# A nanobody against a single-stranded DNA-binding protein

A surface that mixes oily and polar groups poses a chemical problem: a binder must cover the hydrocarbon without burying hydrogen-bonding groups unpartnered. This site, on a single-stranded DNA-binding protein from Pseudomonadota, set strands rich in leucine and valine beside an acidic loop. All structures and outcomes described here were computed for the interface, and none was measured.

Target sequence: MALTSLIQVLKVNEKRSGSKDGRAWEMQDAECVLLNDDGEMEQVGVLQLPKALMGDAAPVPGIYMGAFALQAGMRDRRINAILTALTPYTRGKAGPAAGASAAPKV

Starting nanobody, numbered sequentially along the chain: EVKLVESGGGLVQPGGSLRLSCAASGSISRFITIGWYRQTPGKQRDLVADIYRGGNIIYGDSVKGRFTISRDNTKNTVYLQMNSLKPEDTAVYYCYGAIPYSGNYWGQGTQVTVSS

Backbone model:
């Protein structure tokens, strides 16, 4: 199940890592703003980045369409929204026309 | 054409003040958010301050209480007043703005150096 929302990435926090029960773990989160459909600030929060968006692949600051999946926690079975992807904000109206991919990446 | 142009950077002594300006090439009401980020060599751009169309403001933790963002809609300009400057505020400061379904826009950056 996939849900989308406007997300502004404010900064990406340092990646943390360790080992538990012989298994490596890593976590990296980002300070974000949840935006409503009008682009107004609703809440400031922290999103855990999926592994594909950690380290060198971490997003630069800016506004994105965030994709979320609903997932049950392995221990507590609570259903949570988990960030799965960030896509450029320009998607939708402008389409793939020339100039539509002016991403903040240098 | 969307353009953001920073000005007001320079060299300042610790404890000093500086005011940055960001002029937009059109009405700043087009931006759902407009503000400032800064970058030191080898690090990512970090939030300094953002002001949203509805008037909400967010500051980075390290600048709260020392920096103030404001806007002047008649001049299509956003300002960053920086007080009590410290050497760790030394960075390139970028104006940033976002326009719905158009994208994220960055200025060219202005150097701020805090040094005795």
């Amino acid at each position: 199940m996939a849900l989308t929302s406007l997300i502004q990435v404010l900064k990406v926090n340092e990646k943390r890592s360790g080992s538990k029960d012989g298994r490596a773990w890593e976590m990296q989160d980002a300070e974000c703003v949840l935006l409503n459909d009008d682009g107004e600030m609703e809440q400031v929060g922290v999103l855990q980045l999926p592994k594909a968006l950690m380290g060198d692949a971490a997003p630069v600051p800016g506004i994105y369409m965030g994709a979320f999946a609903l997932q049950a926690g392995m221990r507590d079975r609570r259903i949570n929204a988990i960030l799965t992807a960030l896509t450029p904000y320009t998607r939708g109206k402008a389409g793939p026309a020339a100039g539509a991919s002016a991403a903040p990446k240098v | 054409e969307v353009k953001l142009v920073e000005s007001g950077g320079g060299l300042v002594q610790p404890g000093g003040s500086l005011r940055l300006s960001c002029a937009a090439s059109g009405s700043i009401s087009r931006f759902i958010t407009i503000g400032w980020y800064r970058q030191t060599p080898g690090k990512q751009r970090d939030l300094v301050a953002d002001i949203y169309r509805g008037g909400n403001i967010i500051y980075g933790d390290s600048v709260k209480g020392r920096f103030t963002i404001s806007r002047d809609n008649t001049k299509n300009t956003v300002y960053l007043q920086m007080n009590s400057l410290k050497p760790e505020d030394t960075a390139v400061y970028y104006c940033y703005g976002a326009i719905p379904y158009s994208g994220n826009y960055w200025g060219q950056g202005t150097q701020v150096t805090v040094s005795s």

Each mutant was made from the running best, initially this nanobody, and compared with it.

## The edge of CDR3

With Y101L installed, the nanobody was predicted to bind about equally well. Its Tyr101 had only grazed the target's Tyr89 and Arg91, while leucine made a backbone hydrogen bond to Tyr89. That bond brought no evident net gain, and the replacement was not kept.

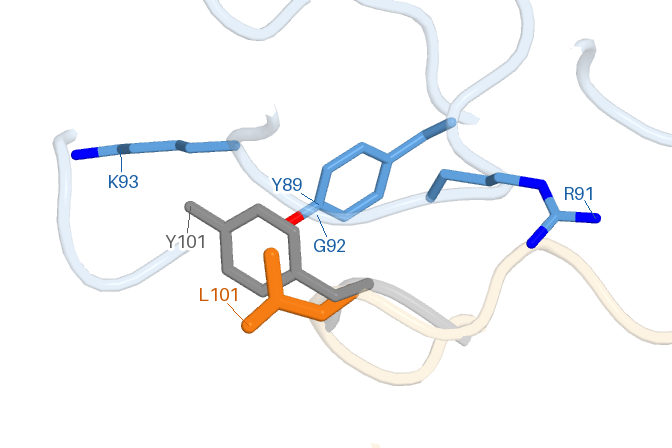
Y101L near target Tyr89 and Arg91, with the old side chain gray, the new one orange and target residues blue. Throughout, dashed lines are the polar contacts of just the one model drawn; a bond that most other predictions lack is treated as absent in the text.

## CDR2 and the target's Gln8

Y52A was unfavorable for predicted binding. The binder's Tyr52 had hydrogen-bonded to target Gln8 and rested against Leu35 and Met41. A methyl group could do neither job at that distance, which probably explained why the mutant had no reliable pose.

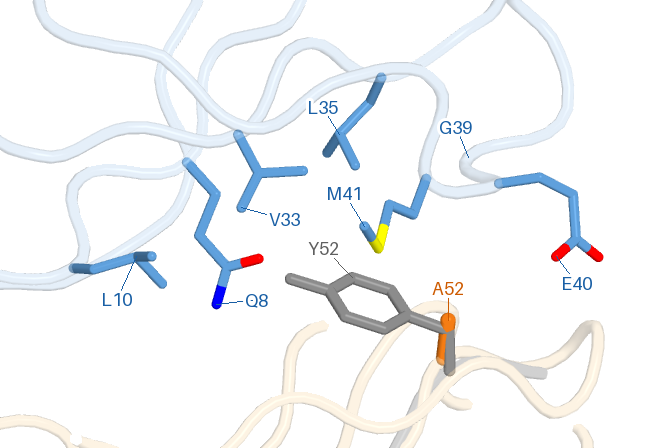
Y52A, laid onto the earlier pose, near target Gln8, Leu35 and Met41.

Predicted binding dropped with Y52R+R53G, and the placement was again uncertain. Arginine offered hydrogen-bond donors, but put a charge where the ring had covered nonpolar target side chains. Glycine also removed the binder's Arg53, which had brushed target Asp38 and Glu40, so the blame could not be divided.

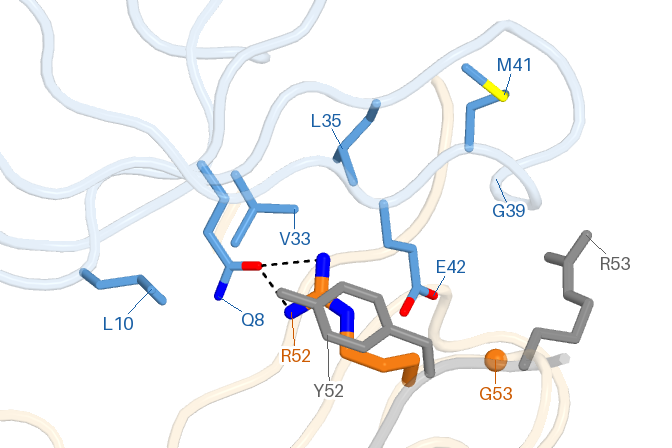
Y52R+R53G near target Gln8, Leu35 and Met41.

For D50E, the affinity prediction pointed down. The binder's Asp50 had hydrogen-bonded to target Gln8, whereas the glutamate mutant could not be placed with confidence. The charge was unchanged, suggesting that an extra methylene left the carboxylate poorly positioned.

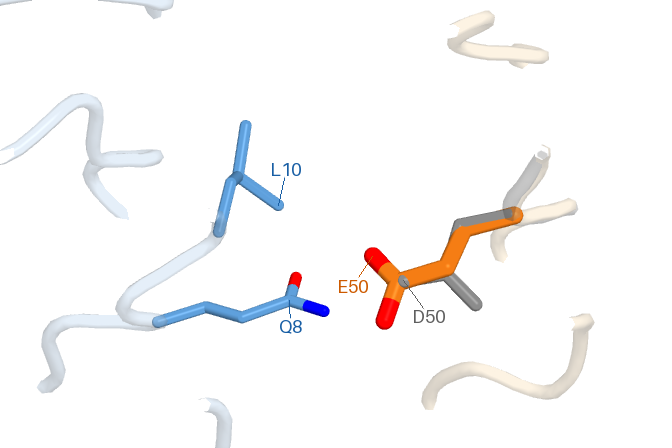
D50E, laid onto the earlier pose, near target Gln8 and Leu10.

## Contacts with Met41, Gly62 and Ile63

When I58K+Y96L was introduced, modelled binding weakened and no dependable complex emerged. The binder's Ile58 in CDR2 had lain against target Met41, and its Tyr96 in CDR3 had covered Gly62 and hydrogen-bonded to the Ile63 backbone. Either a charge beside methionine or the loss of the ring could have been responsible.

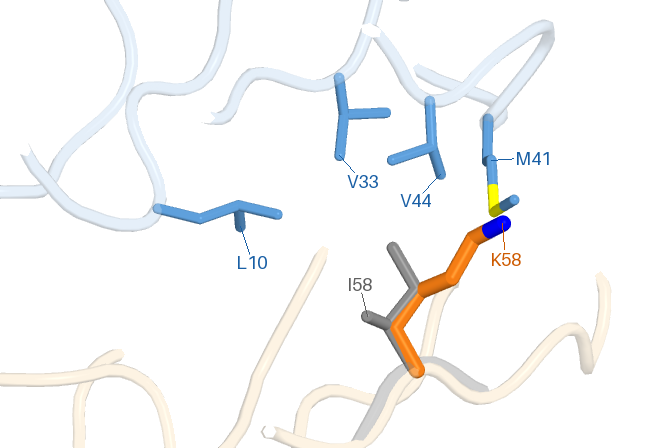
I58K, laid onto the earlier pose, near target Leu10, Met41 and Val44.

Y96Q+N104K gave an inferior predicted binder, with no settled pose. Like Tyr96, the binder's Asn104 had hydrogen-bonded to the target's Ile63 backbone, while also contacting Gly62 and Ile63. Both new side chains could donate hydrogen bonds, but perhaps their flexible chains fitted this stretch poorly.

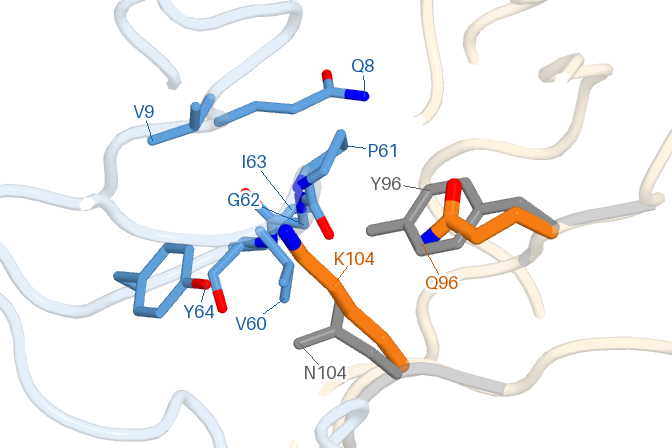
Y96Q+N104K, laid onto the earlier pose, near target Pro61, Gly62 and Ile63.

N104H alone was also computed to be unfavorable, and its docking was doubtful. This isolated the binder's position 104: histidine remained polar, but its bulkier ring apparently could not reproduce the amide's fit against target Gly62 and Ile63.

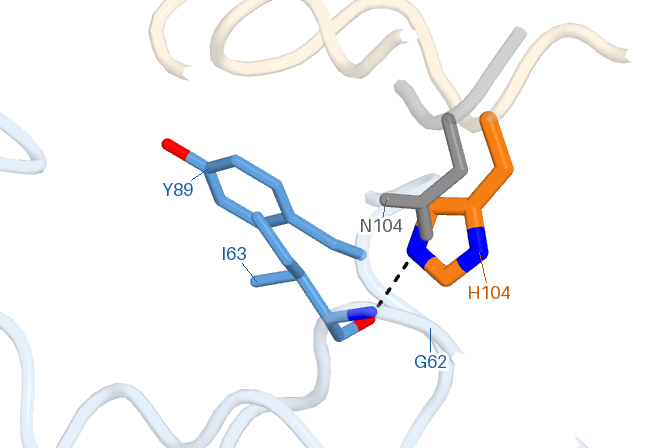
N104H near target Gly62, Ile63 and Tyr89.

Expected binding fell with I58Y+N104L, which yielded no trustworthy pose. Leucine was close to asparagine in size, but its side chain could not hydrogen-bond to the target's Ile63 backbone. Tyrosine meanwhile added bulk where the binder had met target Met41, so either replacement might have mattered. The starting nanobody remained the running best.

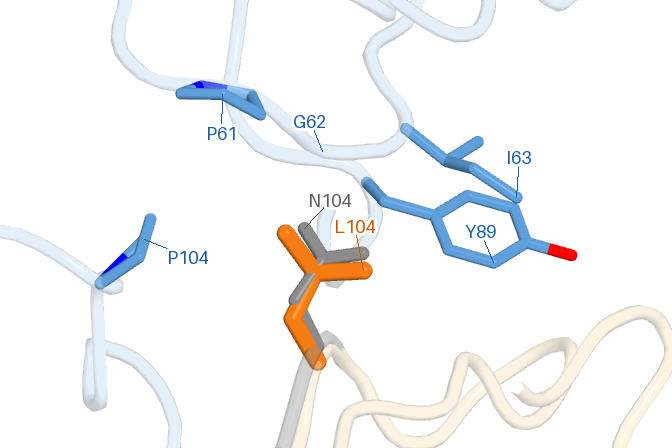
N104L, laid onto the earlier pose, near target Gly62 and Ile63.

## CDR3 and the acidic loop

For P100L, predicted affinity rose sharply. The binder's Pro100 had scarcely reached target Tyr89, whereas leucine lay against Asp38. In the framework, binder Asp46 gained contact with target Lys11, and binder Leu47 formed a backbone-to-backbone hydrogen bond with Leu10, although Gly54 in CDR2 lost its bond to target Glu40. Longer reach and release from proline's ring constraint may have let the whole nanobody seat better. This mutant became the running best.

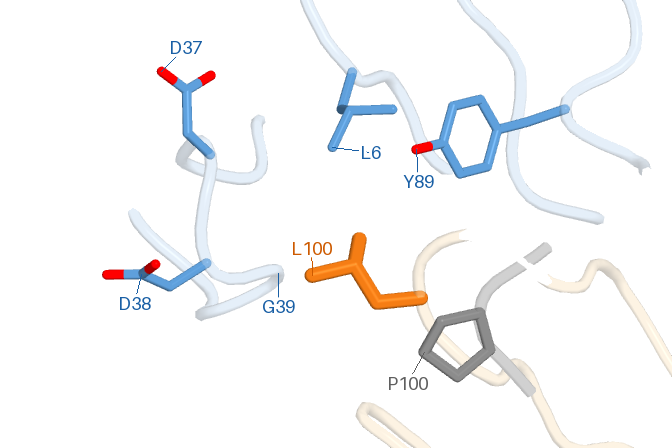
P100L near target Asp38, Gly39 and Tyr89.

## Across CDR2 and CDR3

Once N56Y+N104I was introduced, predicted binding weakened greatly and the pose became unreliable. The binder's Asn56 had touched target Met41, where tyrosine may have been too bulky. Isoleucine at binder position 104 also gave up the amide that suited the target's Ile63 backbone, though the pair left the cause unresolved.

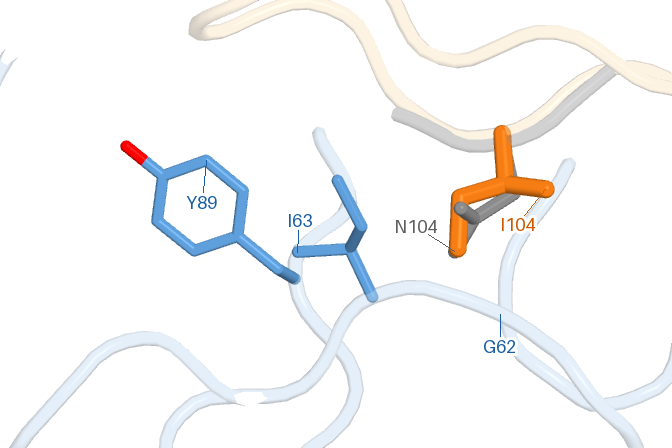
N104I, laid onto the earlier pose, near target Gly62 and Ile63.

With D50I+Y101W, the nanobody proved roughly equivalent in the model. Its Ile50 lost the hydrogen bond to target Gln8, while Trp101 spread over Leu6, Met65, Tyr89 and Arg91, more broadly than tyrosine had. The pose shifted: binder Tyr37 exchanged its bond with target Gln8 for one with the Leu10 backbone, and binder Asp46 left Lys11. New packing may have offset the losses, so Asp50 was not indispensable in this setting. Neither replacement was kept.

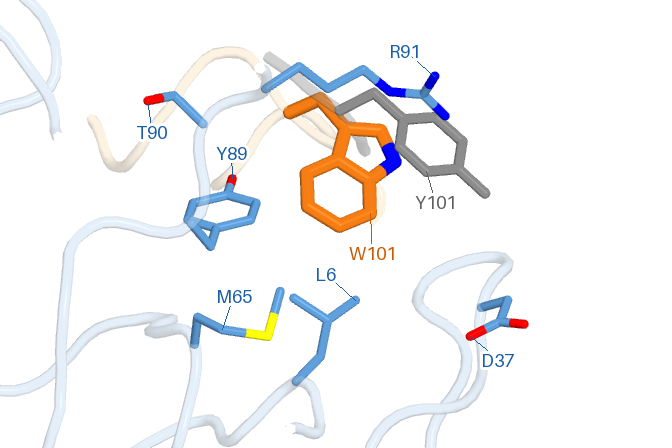
Y101W near target Leu6, Met65, Tyr89 and Arg91.

N56S+L100K was predicted to be unfavorable. The binder's Ser56 hardly reached target Met41, and Lys100 traded leucine's packing on Asp38 for a hydrogen bond to the Asp37 backbone. Further hydrogen bonds appeared, including one from binder Tyr101 to target Arg91, but apparently did not repay the lost packing. A positive charge near the acidic loop was no guarantee of improvement.

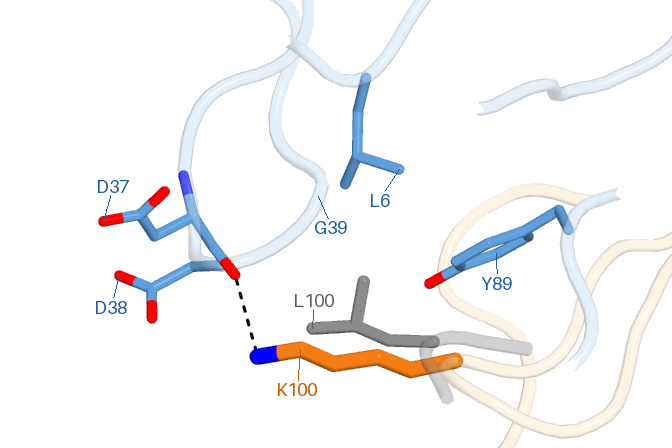
L100K near target Asp37, Asp38 and Gly39.

## CDR1 beside Gly39

Computed binding stayed level with I32M. Methionine met the same target residues as the binder's isoleucine, Gly39 and Ile63, and binder Gly54 regained its backbone bond to target Glu40. The position seemed to accept either nonpolar side chain, and Ile32 was retained.

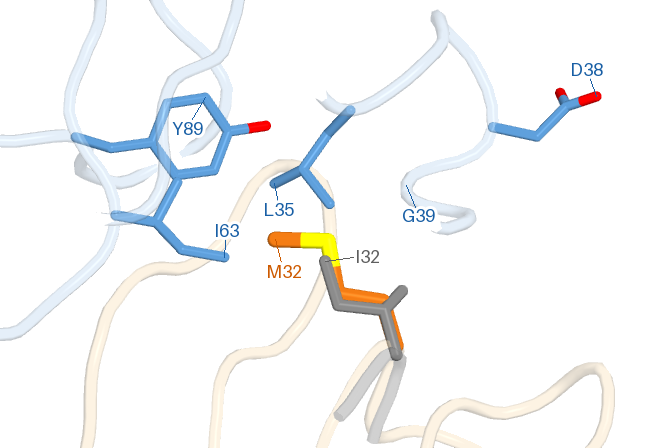
I32M near target Gly39 and Ile63.

## CDR2 along Glu40 and Met41

The affinity prediction for D50N+R53V was lower. The binder's Asn50 made only glancing contact with target Gln8 and Leu10, losing aspartate's hydrogen bond. Val53 settled against target Gly39 and Glu40, where arginine had only skimmed Asp38. The pose moved, however, and framework contacts with target Leu10 and Lys11 were lost, plausibly outweighing that gain.

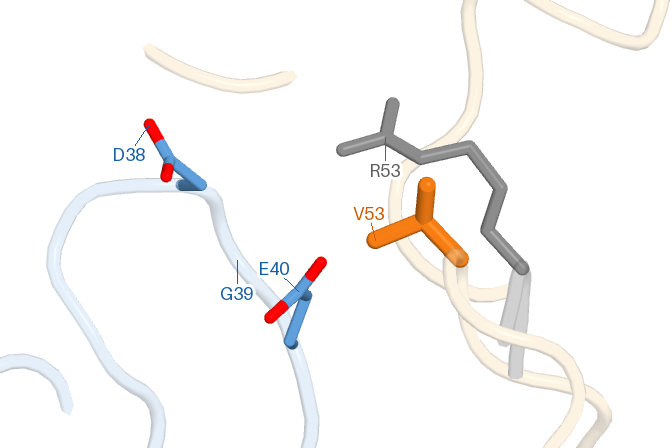
R53V near target Asp38, Gly39 and Glu40.

When G54S+N56M was introduced, predicted binding improved. The binder's Gly54 had lacked a steady contact, but serine hydrogen-bonded to target Glu40 through both backbone and side chain. Met56 touched target Met41 more lightly than asparagine had. In CDR3, Ile99 and Tyr101 gained backbone bonds to target Tyr89 and Arg91, respectively. A hydroxyl beside a carboxylate offered a plausible explanation, although serine was never tested alone. Both replacements entered the running best.

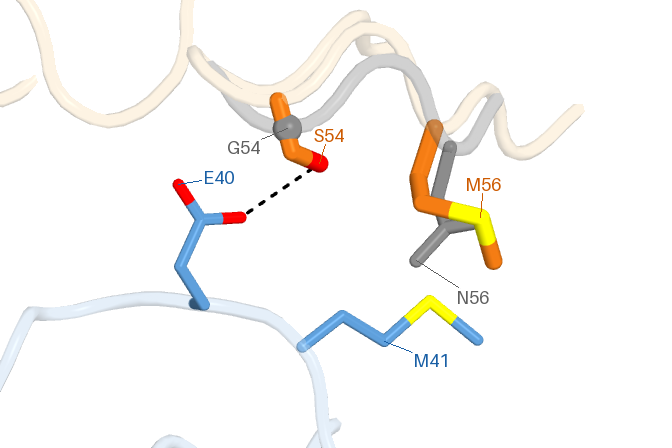
G54S+N56M near target Glu40 and Met41.

## The nonpolar strand surface

I58L+Y96F produced a superior predicted binder. Where the binder's Ile58 had met only target Met41, leucine also reached Leu10 and Val44, its more distant branch apparently suiting this oily patch. Phe96 preserved the ring against target Gly62. The hydroxyl seemed expendable, since Tyr96 in the running best no longer showed its bond to target Ile63. Both replacements were kept, with their separate contributions unknown.

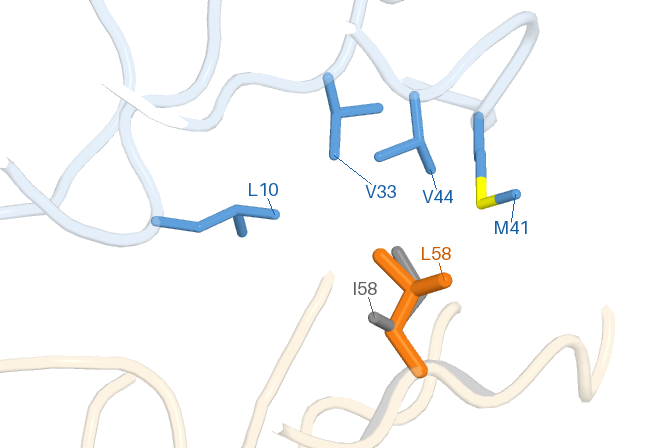
I58L near target Leu10, Met41 and Val44.

## What the target asked of a binder

The best design carried G54S+N56M+I58L+Y96F+P100L. It was predicted to bind far better than the start, with a confidently modelled interface.

Final sequence: EVKLVESGGGLVQPGGSLRLSCAASGSISRFITIGWYRQTPGKQRDLVADIYRSGMILYGDSVKGRFTISRDNTKNTVYLQMNSLKPEDTAVYYCFGAILYSGNYWGQGTQVTVSS

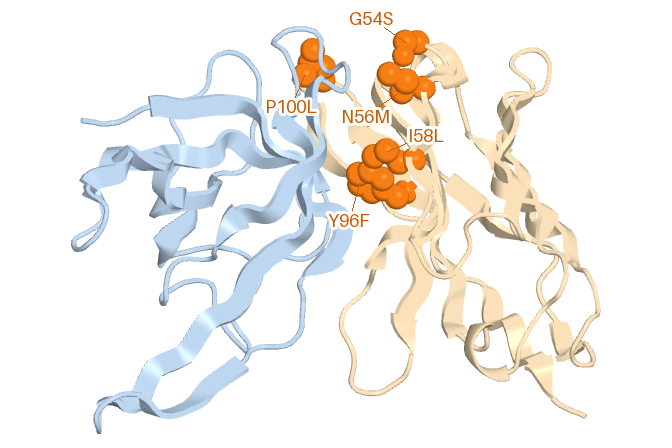
The final complex, with the target pale blue, the binder pale orange and side chains differing from the start as orange spheres.

The predictions favored polar partners of particular shapes within nonpolar packing. Target Gln8 was served by binder Tyr37, Asp50 and Tyr52, the Ile63 backbone by the compact amide of Asn104, and Glu40 by the small hydroxyl side chain of Ser54. The clearest single gain came from leucine at binder position 100, against target Asp38 and, in the final design, Tyr89.

Elsewhere, the favored binder placed aliphatic Met56 and Leu58 on target Met41, an aromatic ring at 96 over Gly62, and a nonpolar side chain at 32 against Gly39 and Ile63. Its framework Leu47 held target Leu10, while Tyr37, Arg45 and Trp106 surrounded Pro61. Binder position 101 tolerated varied hydrophobic side chains.

The predictions argued against stripping the ring from binder Tyr52, lengthening Asp50 or replacing Asn104. Lysine at 58 or 100, tyrosine at 56 or 58, and nonaromatic residues at 96 also warranted caution, although each appeared only in a paired mutant. Extra hydrogen bonds did not ensure better predicted binding when packing was given up.